# Mutational analysis of a minibinder against a sigma-70 region 4 protein

The target was a sigma-70 region 4 type 2 protein from Cellulosilyticum, possibly a single domain of it. The binding site was a helical surface combining hydrophobic and charged side chains.

Target sequence: MTIKQKLQRYANLLDQARELEYRIAEIKEHMTSVSSTNFDNMPICHGNNDKLTEALCKLKDLRDKYIELWGKVAEEELEVIDMISKLDYQEQKLIRLHYIDCKPLEEISCILGYTYRHTSRIYKRIYEKLEKMS

Starting minibinder, 71 residues: QDEVRDPFSSRQVYRIRELLRFNGDPEAVKAMFRSFSDKVLERIKRIVESHGDEFSPRELELFFRFVRARQ

Here is the predicted structure of the unmutated complex.
Amino acid sequence: MTIKQKLQRYANLLDQARELEYRIAEIKEHMTSVSSTNFDNMPICHGNNDKLTEALCKLKDLRDKYIELWGKVAEEELEVIDMISKLDYQEQKLIRLHYIDCKPLEEISCILGYTYRHTSRIYKRIYEKLEKMS
Amino acid sequence: QDEVRDPFSSRQVYRIRELLRFNGDPEAVKAMFRSFSDKVLERIKRIVESHGDEFSPRELELFFRFVRARQ
């Protein structure tokens, strides 16, 4: 697996984790709205029970997937940190902005205060460094 | 200085807290902790210890309980 493929794989795992976090939070918010009725353990309409049960099952499924993904992200993140550890701080920041924060080099240039040409040159140099280490 | 050595540490704090605020199955979390490599576990321990202010006492207690259950 190439260095770029490893970085892209990690970025994809992060996106999946963020998606699951968002979906879990969304379901929890809906469940709080439904279950926060003024009834204290009153008999619940079968329709409301069915919807709450469906939400709880979905939440459990998403949480199981999140825990599995969490472990993969943790392992992959350690590998990425080790891989980029020999780059200088500016280079690490560029890798983070590009692969992790998913920003195009044009935007990264603005953020770092560089010309696009300078950013592109740094990017190529990073790639060359990482390939020599592999 | 933590950001320089571990540029992802602040993002991982959020994920650790979500894990510790766990929503129903502590056995699944225990199983995950048992599957961690030693390097991953040590990294997560360092993050929790260096960012202790960002965790409640309850979250810290739960974290170290999961660490002990790994044995």
């Amino acid at each position: 697996m190439t260095i770029k493929q490893k970085l892209q794989r990690y970025a994809n795992l992060l996106d999946q984790a963020r998606e699951l976090e968002y979906r879990i939070a969304e379901i929890k918010e809906h469940m709080t709205s439904v279950s926060s009725t003024n009834f204290d353990n009153m008999p619940i309409c079968h329709g409301n029970n069915d919807k709450l049960t469906e939400a709880l099952c979905k939440l459990k499924d998403l949480r199981d997937k999140y825990i599995e993904l969490w472990g993969k992200v943790a392992e992959e993140e350690l590998e990425v940190i080790d891989m980029i550890s020999k780059l200088d701080y500016q280079e690490q920041k560029l890798i983070r902005l590009h692969y992790i924060d998913c920003k195009p080099l044009e935007e990264i240039s603005c953020i770092l205060g560089y010309t696009y040409r300078h950013t592109s040159r740094i990017y190529k140099r990073i790639y060359e460094k990482l390939e020599k280490m592999s | 200085q933590d950001e320089v050595r571990d540029p992802f540490s602040s993002r991982q704090v959020y994920r650790i807290r979500e894990l510790l605020r766990f929503n129903g199955d502590p056995e699944a979390v225990k199983a995950m902790f048992r599957s961690f490599s030693d390097k991953v576990l040590e990294r997560i321990k360092r993050i929790v210890e260096s960012h202790g202010d960002e965790f409640s006492p309850r979250e810290l207690e739960l974290f170290f309980r999961f660490v002990r259950a790994r044995q």

All structures, and every judgment of whether binding rose, fell or held, were computed rather than measured.

In the starting model, the binder's Arg15, Ile16, Leu19, Met32, Phe36 and Ile44 surrounded target Trp70, while binder Phe8 lay against a patch including target Ile81, Ile84 and Ile100. In each round, a script mutated the best binder so far, called the template.

## Round 1: Arg11Gln

Arg11, in the binder's first helix, packed against target Ile100 and formed a salt bridge with Asp101, but lay near the target's positive Arg18 and Arg96. The predicted verdict on Arg11Gln was improved binding, and the variant became the template. Gln11 hydrogen-bonded to target Tyr10 and packed against Leu14, while binder Pro7 gained a backbone hydrogen bond to target Arg96. Relief of charge repulsion probably outweighed the lost salt bridge.

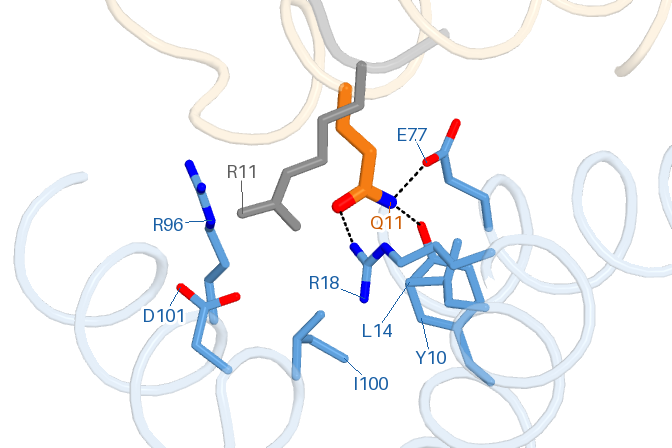
Arg11Gln near target Tyr10, Leu14, Arg18, Arg96 and Asp101, with the old side chain gray, the new one orange and target residues blue. Throughout, dashed lines are the polar contacts of just the one model drawn; a bond that most other predictions lack is treated as absent in the text.

## Round 2: Ile16Leu + Asn23Ser

Ile16 packed against target Trp70, and Asn23, in the loop after the first helix, grazed target Arg63. Set against the template, the variant was predicted to bind less well. Leu16 still met the tryptophan, whereas Ser23 had no stable partner. Neither mutation could be blamed separately.

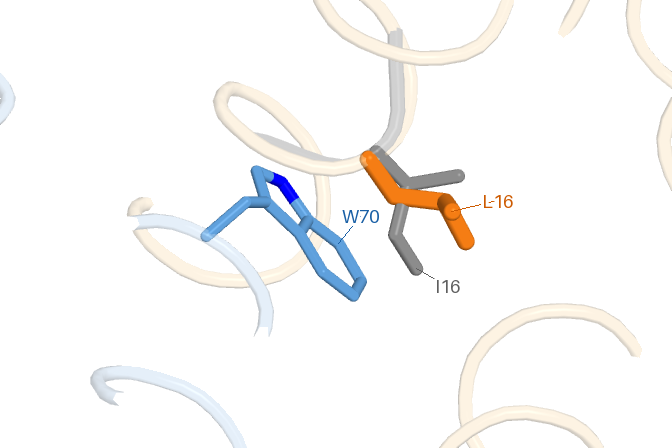
Ile16Leu beside target Trp70.

## Round 3: Leu19Tyr + Asn23Asp

First-helix Leu19 rested on target Trp70, with Asn23 at the edge of the interface. Predicted binding after this pair was greatly reduced. Tyr19 kept the tryptophan contact and Asp23 formed salt bridges with target Lys28 and Arg63, but binder Arg15 lost its backbone hydrogen bond to target Trp70. The new charge pairs may have been no compensation for disturbing the center of the site.

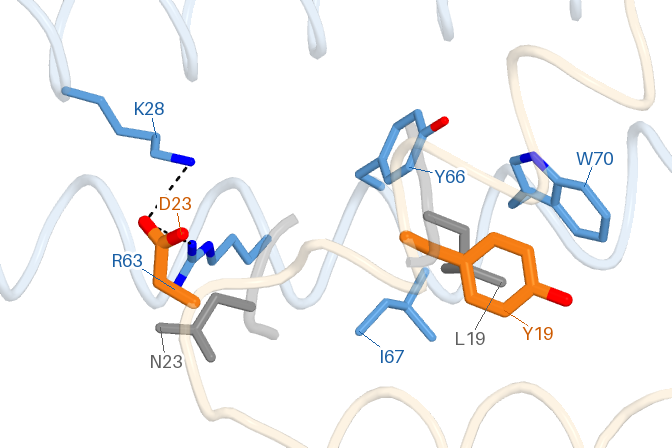
Leu19Tyr + Asn23Asp with target Lys28, Arg63, Tyr66, Ile67 and Trp70.

## Round 4: Arg15Leu

Arg15, in the first helix, had a salt bridge with target Glu77, packing against Val73 and a backbone hydrogen bond to Trp70. In our computational screen, Arg15Leu was predicted to weaken binding severely. No reliable bound arrangement emerged. Leucine is shorter and cannot pair with glutamate, so the arginine's reach and charge were probably important.

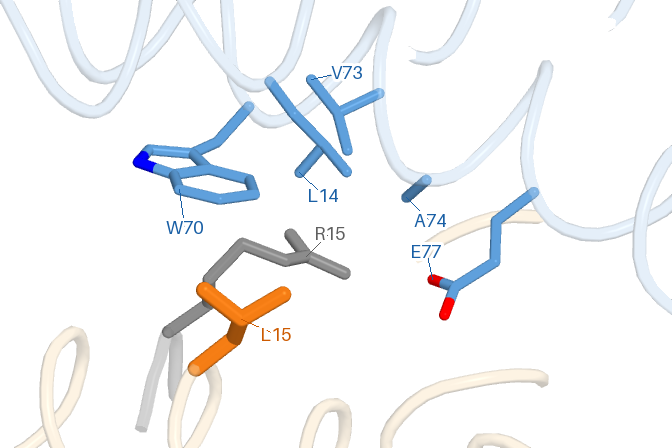
Arg15Leu near target Trp70, Val73 and Glu77.

## Round 5: Asn23Met

This round changed Asn23 alone, a residue that only brushed target Arg63. Asn23Met was expected to make the binder far inferior to the template. The complex could not be modelled with confidence. So faint a contact did not explain the loss, which hinted at a role for asparagine in shaping the loop.

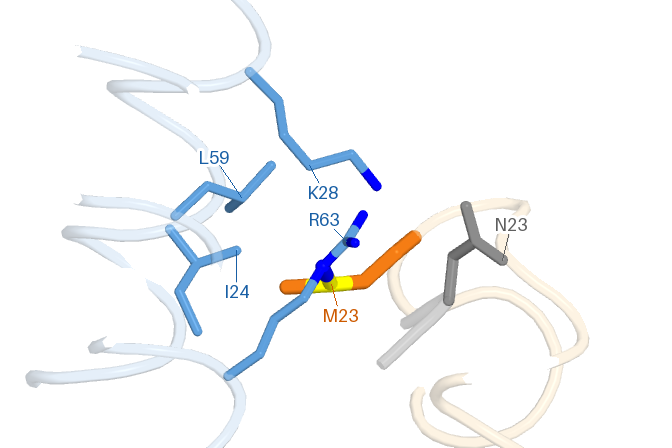
Asn23Met near target Ile24, Lys28, Leu59 and Arg63.

## Round 6: Asn23Val

The same lightly engaged asparagine was replaced by a branched hydrophobic residue. The computed verdict was sharply reduced binding. Val23 found no lasting contact, and the distant binder Pro7 lost its hold on target Tyr89 and Arg96. Asparagine readily adopts the backbone angles of tight turns, and a need for that geometry would fit the losses with serine, aspartate, methionine and valine.

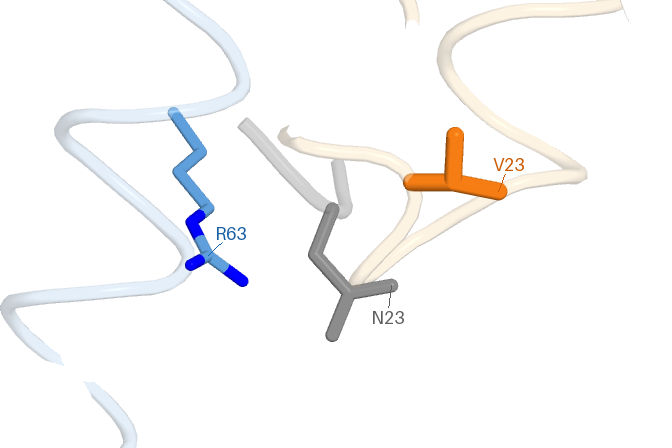
Asn23Val beside target Arg63.

## Round 7: Phe36Met

Phe36, in the loop before the binder's third helix, covered target Trp70, Gly71 and Ala74. The variant's predicted binding was essentially indistinguishable from that of the template, which was retained. Met36 only skimmed target Trp70 and Glu75, but binder Ser37 gained hydrogen bonds to that glutamate. These may have offset the reduced packing.

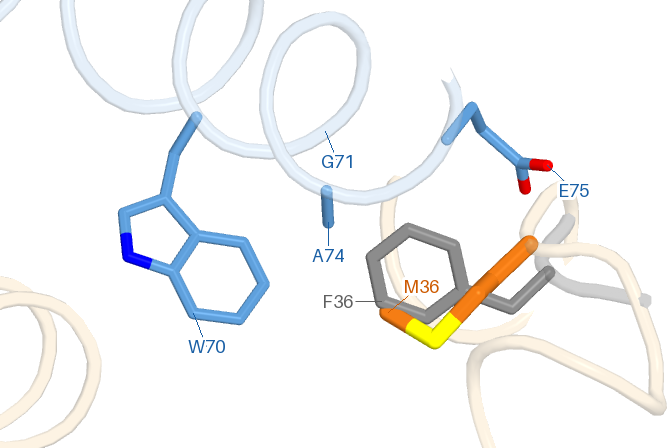
Phe36Met with target Trp70, Gly71, Ala74 and Glu75.

## Round 8: Pro7Tyr

Pro7, just before the first helix, packed against target Tyr89 and Gln92 and hydrogen-bonded through its backbone to Arg96. Modelled binding after Pro7Tyr fell steeply. Tyr7 lay against target Arg96 and Ile100 instead, without the hydrogen bond, and binder Phe8 lost contact with that arginine. The compact, rigid proline probably held this segment in register.

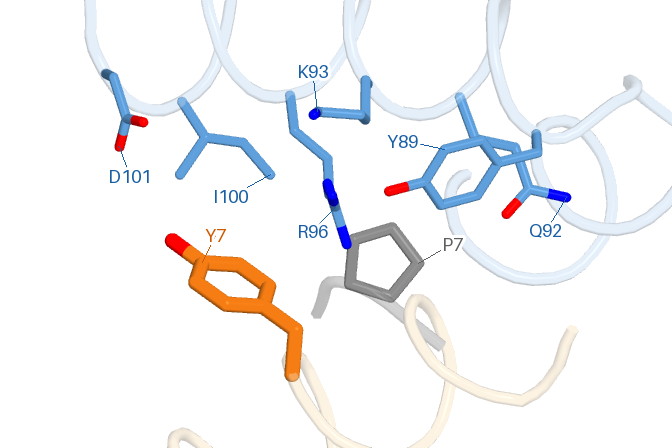
Pro7Tyr with target Tyr89, Gln92, Arg96 and Ile100.

## Round 9: Phe8Leu

Phe8, at the start of the first helix, lay among target Tyr10, Ile81, Ile84 and Arg96. Phe8Leu was predicted to weaken binding. Leu8 kept those neighbors and added target Glu77 and Val80, but binder Pro7 lost target Tyr89 and its hydrogen bond to Arg96. The smaller side chain may have settled differently and pulled the proline out of place.

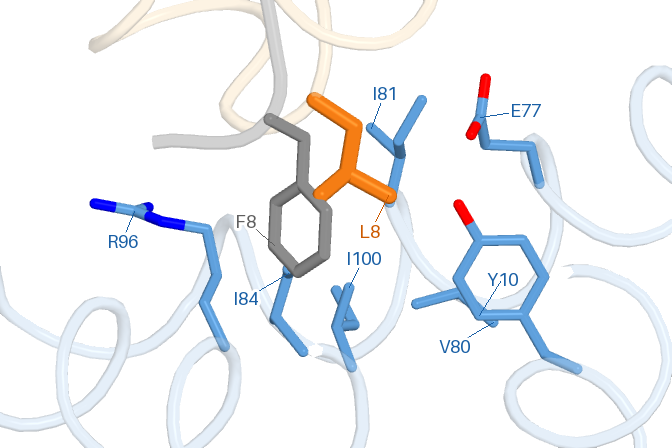
Phe8Leu among target Tyr10, Glu77, Val80, Ile81, Ile84 and Arg96.

## Round 10: Gln12Thr

First-helix Gln12 packed against target Glu77. Gln12Thr was expected to leave the binder inferior to the template. Thr12 hydrogen-bonded to the glutamate, but binder Pro7 slipped off target Tyr89 and Gln92. A short, beta-branched side chain is less suited to a helix than glutamine and may have shifted the binder.

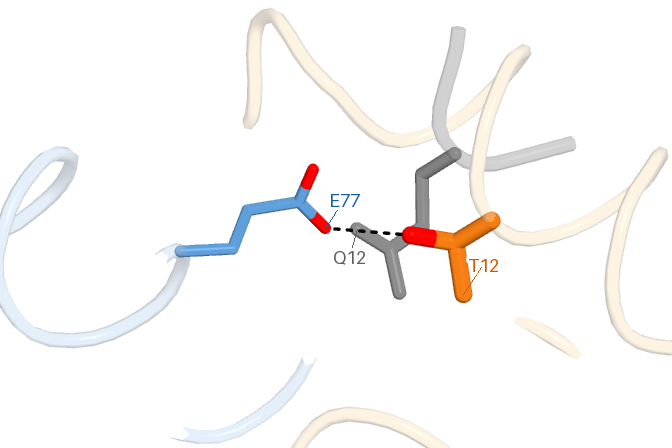
Gln12Thr beside target Glu77.

## Round 11: Leu19Gly

Leu19 was part of the hydrophobic cluster around target Trp70. The predicted verdict on Leu19Gly was much weaker binding. The model gave no dependable placement of the binder. Glycine removes the packing surface and loosens helices, and either effect could have been responsible.

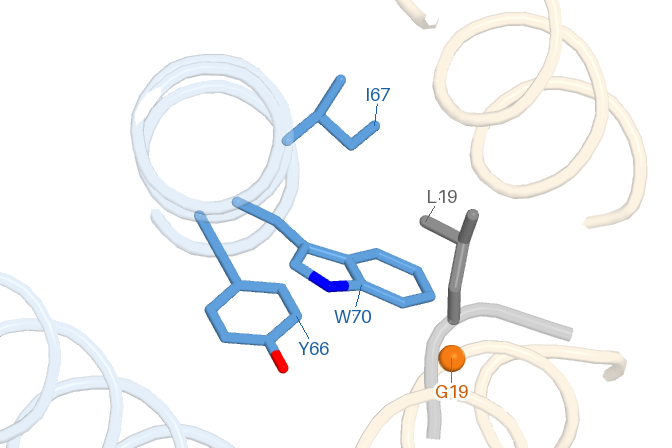
Leu19Gly near target Tyr66, Ile67 and Trp70.

## Round 12: Gly24Arg

Gly24, in the loop after the first helix, made only glancing contact with target Arg63. Against the template, the variant's computed binding was far inferior. Arg24 hydrogen-bonded to the backbone of target Asp40 but brought a positive charge close to Arg63, and binder Arg15 lost its hydrogen bond to target Trp70. Repulsion may have contributed, although the turn might not accommodate a large side chain of any kind.

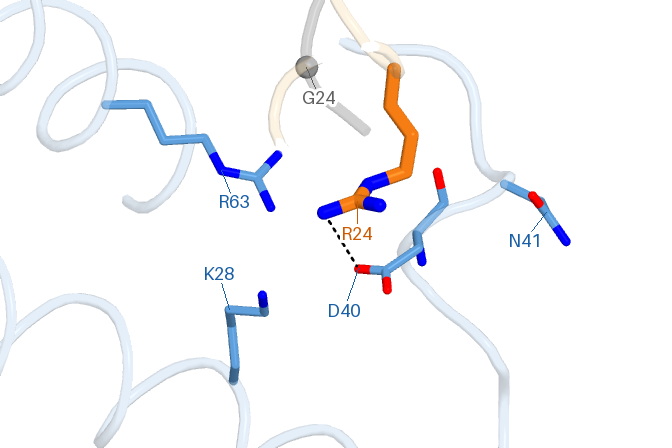
Gly24Arg with target Lys28, Asp40, Asn41 and Arg63, the old binder superimposed on the new pose.

## Round 13: Asp6Glu

Asp6, in the N-terminal loop, lay at the fringe of target Ile81 and Tyr89. Predicted binding after Asp6Glu was reduced. Glu6 made no persistent contact, and binder Pro7 lost target Tyr89, Gln92 and Arg96. Aspartate often caps the start of a helix, a role the longer glutamate might have filled less well.

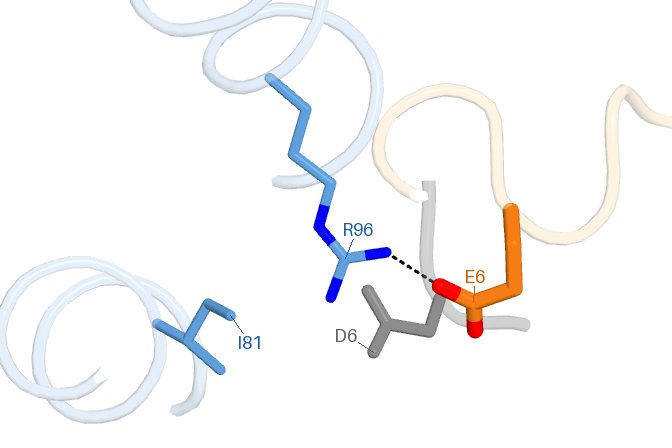
Asp6Glu near target Ile81 and Arg96.

## Round 14: Arg5Gln + Gln12Ile

Arg5, in the N-terminal loop, grazed target Tyr89, and Gln12 rested on target Glu77. The screen predicted that this pair would greatly weaken binding. Gln5 packed against target Tyr89, which binder Pro7 no longer did, and Ile12 reached target Glu77 and Ile81. Beta-branching at binder position 12 may again have been costly, but its effect was not isolated.

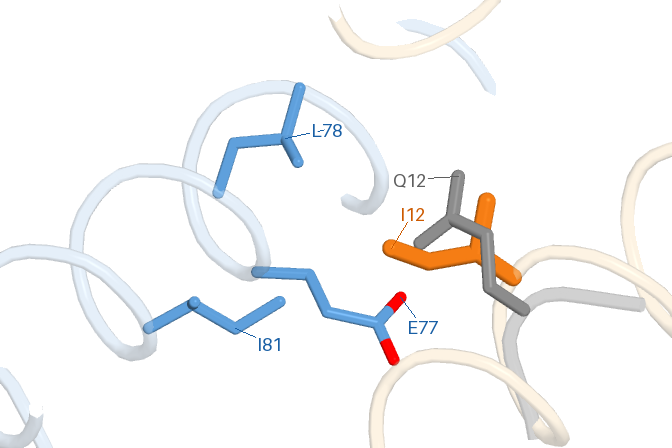
Gln12Ile with target Glu77, Leu78 and Ile81.

## Round 15: Arg5Ile

Arg5, with its marginal contact to target Tyr89, was now changed alone. Arg5Ile was expected to make the binder weaker than the template. Ile5 did not engage the target consistently, and binder Pro7 lost target Tyr89 and Gln92. Both replacements of Arg5 thus coincided with altered proline packing, suggesting an indirect role in positioning the loop.

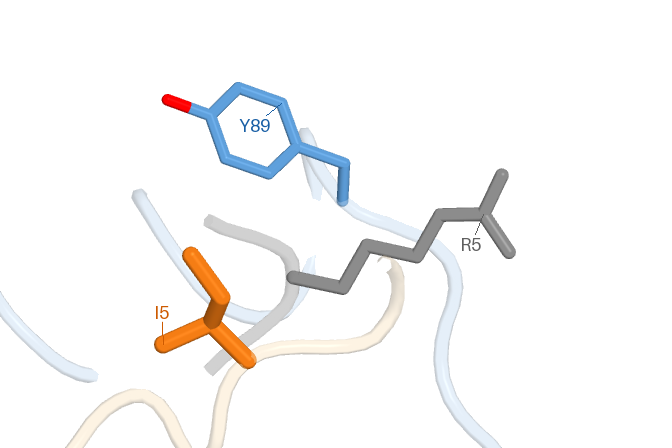
Arg5Ile beside target Tyr89.

## Round 16: Val4Ile + Phe22Val

Val4, in the N-terminal loop, had no steady partner. Phe22, at the end of the first helix, packed against target Ile24, Arg63, Tyr66 and Ile67, with a backbone hydrogen bond to Arg63. The computed verdict was improved binding, and the variant became the template. Ile4 remained unengaged, Val22 kept all those contacts except target Ile67, and binder Arg21 gained a backbone hydrogen bond to target Lys28. The smaller valine may have let the helix end sit closer, although neither mutation was tested alone.

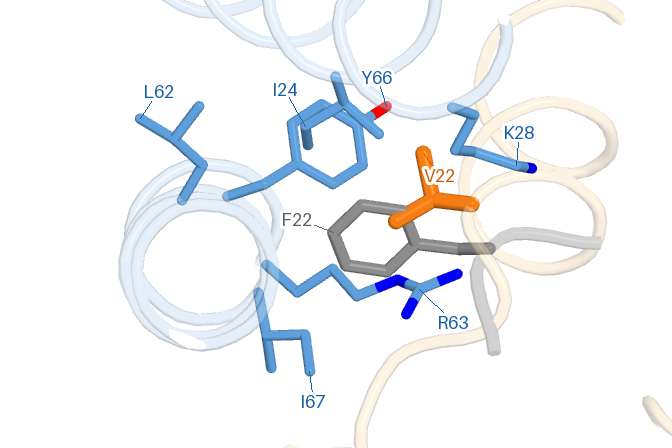
Phe22Val with target Ile24, Lys28, Arg63, Tyr66 and Ile67.

## Round 17: Glu18Arg + Ser37Pro

First-helix Glu18 packed against target Glu21 despite their like charges, while loop residue Ser37 had no regular contact. Set against the new template, the variant was predicted to bind far less well. Arg18 only brushed target Glu21 and Tyr66, and Pro37 packed against target Glu75. Binder Arg21 lost its bond to target Lys28, and binder Val22 left target Ile24. The charge reversal produced no salt bridge, and the proline may have strained its loop, but the two effects could not be separated.

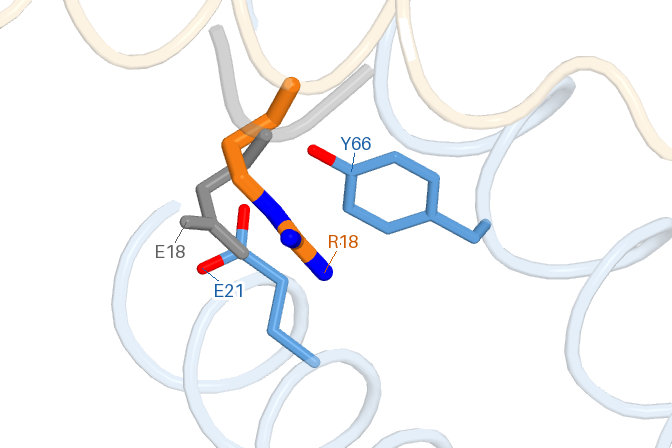
Glu18Arg with target Glu21 and Tyr66.

## Round 18: Leu19Phe + Gly24Tyr

Leu19 sat on target Trp70, and Gly24 lightly contacted target Arg63 and Ile67. Modelled binding after this pair was much reduced. Phe19 spread over target Tyr66, Ile67 and Trp70, and Tyr24 packed against Arg63. However, binder Tyr14 and Arg15 lost their hydrogen bonds to target Glu21 and Trp70, respectively. Extra bulk at either position probably displaced the first helix.

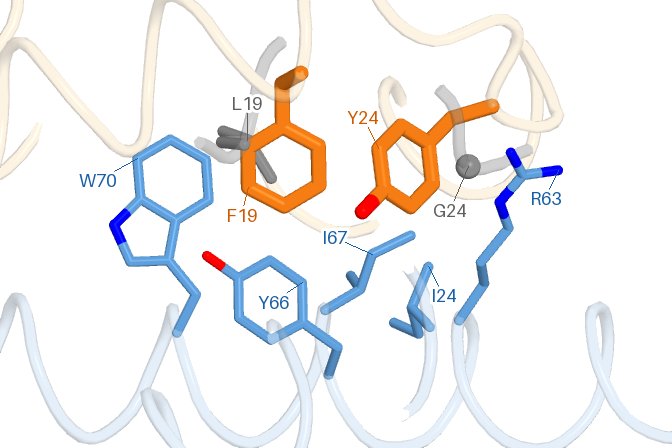
Leu19Phe + Gly24Tyr with target Ile24, Arg63, Tyr66, Ile67 and Trp70.

## The best design and what the target favors

The best design came from round 16 and carried Val4Ile + Arg11Gln + Phe22Val. It was predicted to bind far better than the starting design, with a confidently modelled interface.

Final sequence: QDEIRDPFSSQQVYRIRELLRVNGDPEAVKAMFRSFSDKVLERIKRIVESHGDEFSPRELELFFRFVRARQ

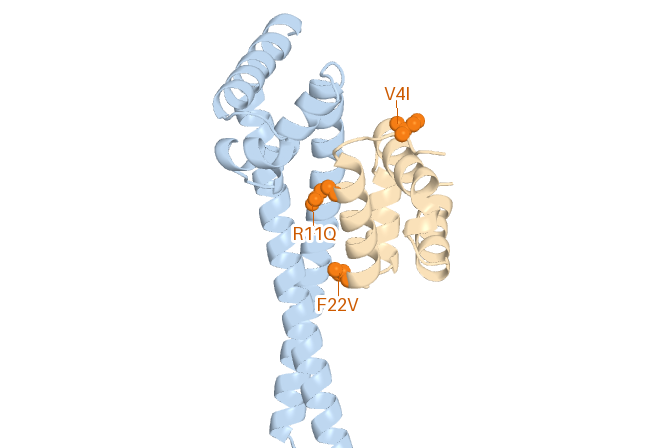
The final complex, with the target pale blue, the binder pale orange and side chains that differ from the start shown as orange spheres.

The predictions favored a hydrophobic cluster around target Trp70, built from binder Ile16, Leu19, Met32, Phe36 and Ile44. Leucine was preferred at binder position 19, where glycine and both aromatic-containing variants fared badly, while position 36 tolerated methionine. Beside this cluster, binder position 15 favored arginine, paired with target Glu77.

At one end of the site, the models preferred binder Pro7 against target Tyr89, Gln92 and Arg96, and the aromatic Phe8 against target Ile81 and Ile84. Neutral glutamine suited binder position 11 better than arginine, probably because target Arg18 and Arg96 were close. At the other end, valine sufficed at binder position 22, alongside backbone hydrogen bonds to target Lys28 and Arg63.

The predictions argued against beta-branched residues at binder position 12 and against replacing the binder's Arg5, Asp6, Asn23 or Gly24, which may shape its loops despite making little contact. New salt bridges or extra packing were generally not favored when they came at the cost of the Pro7 contacts or the hydrogen bond from binder Arg15 to target Trp70.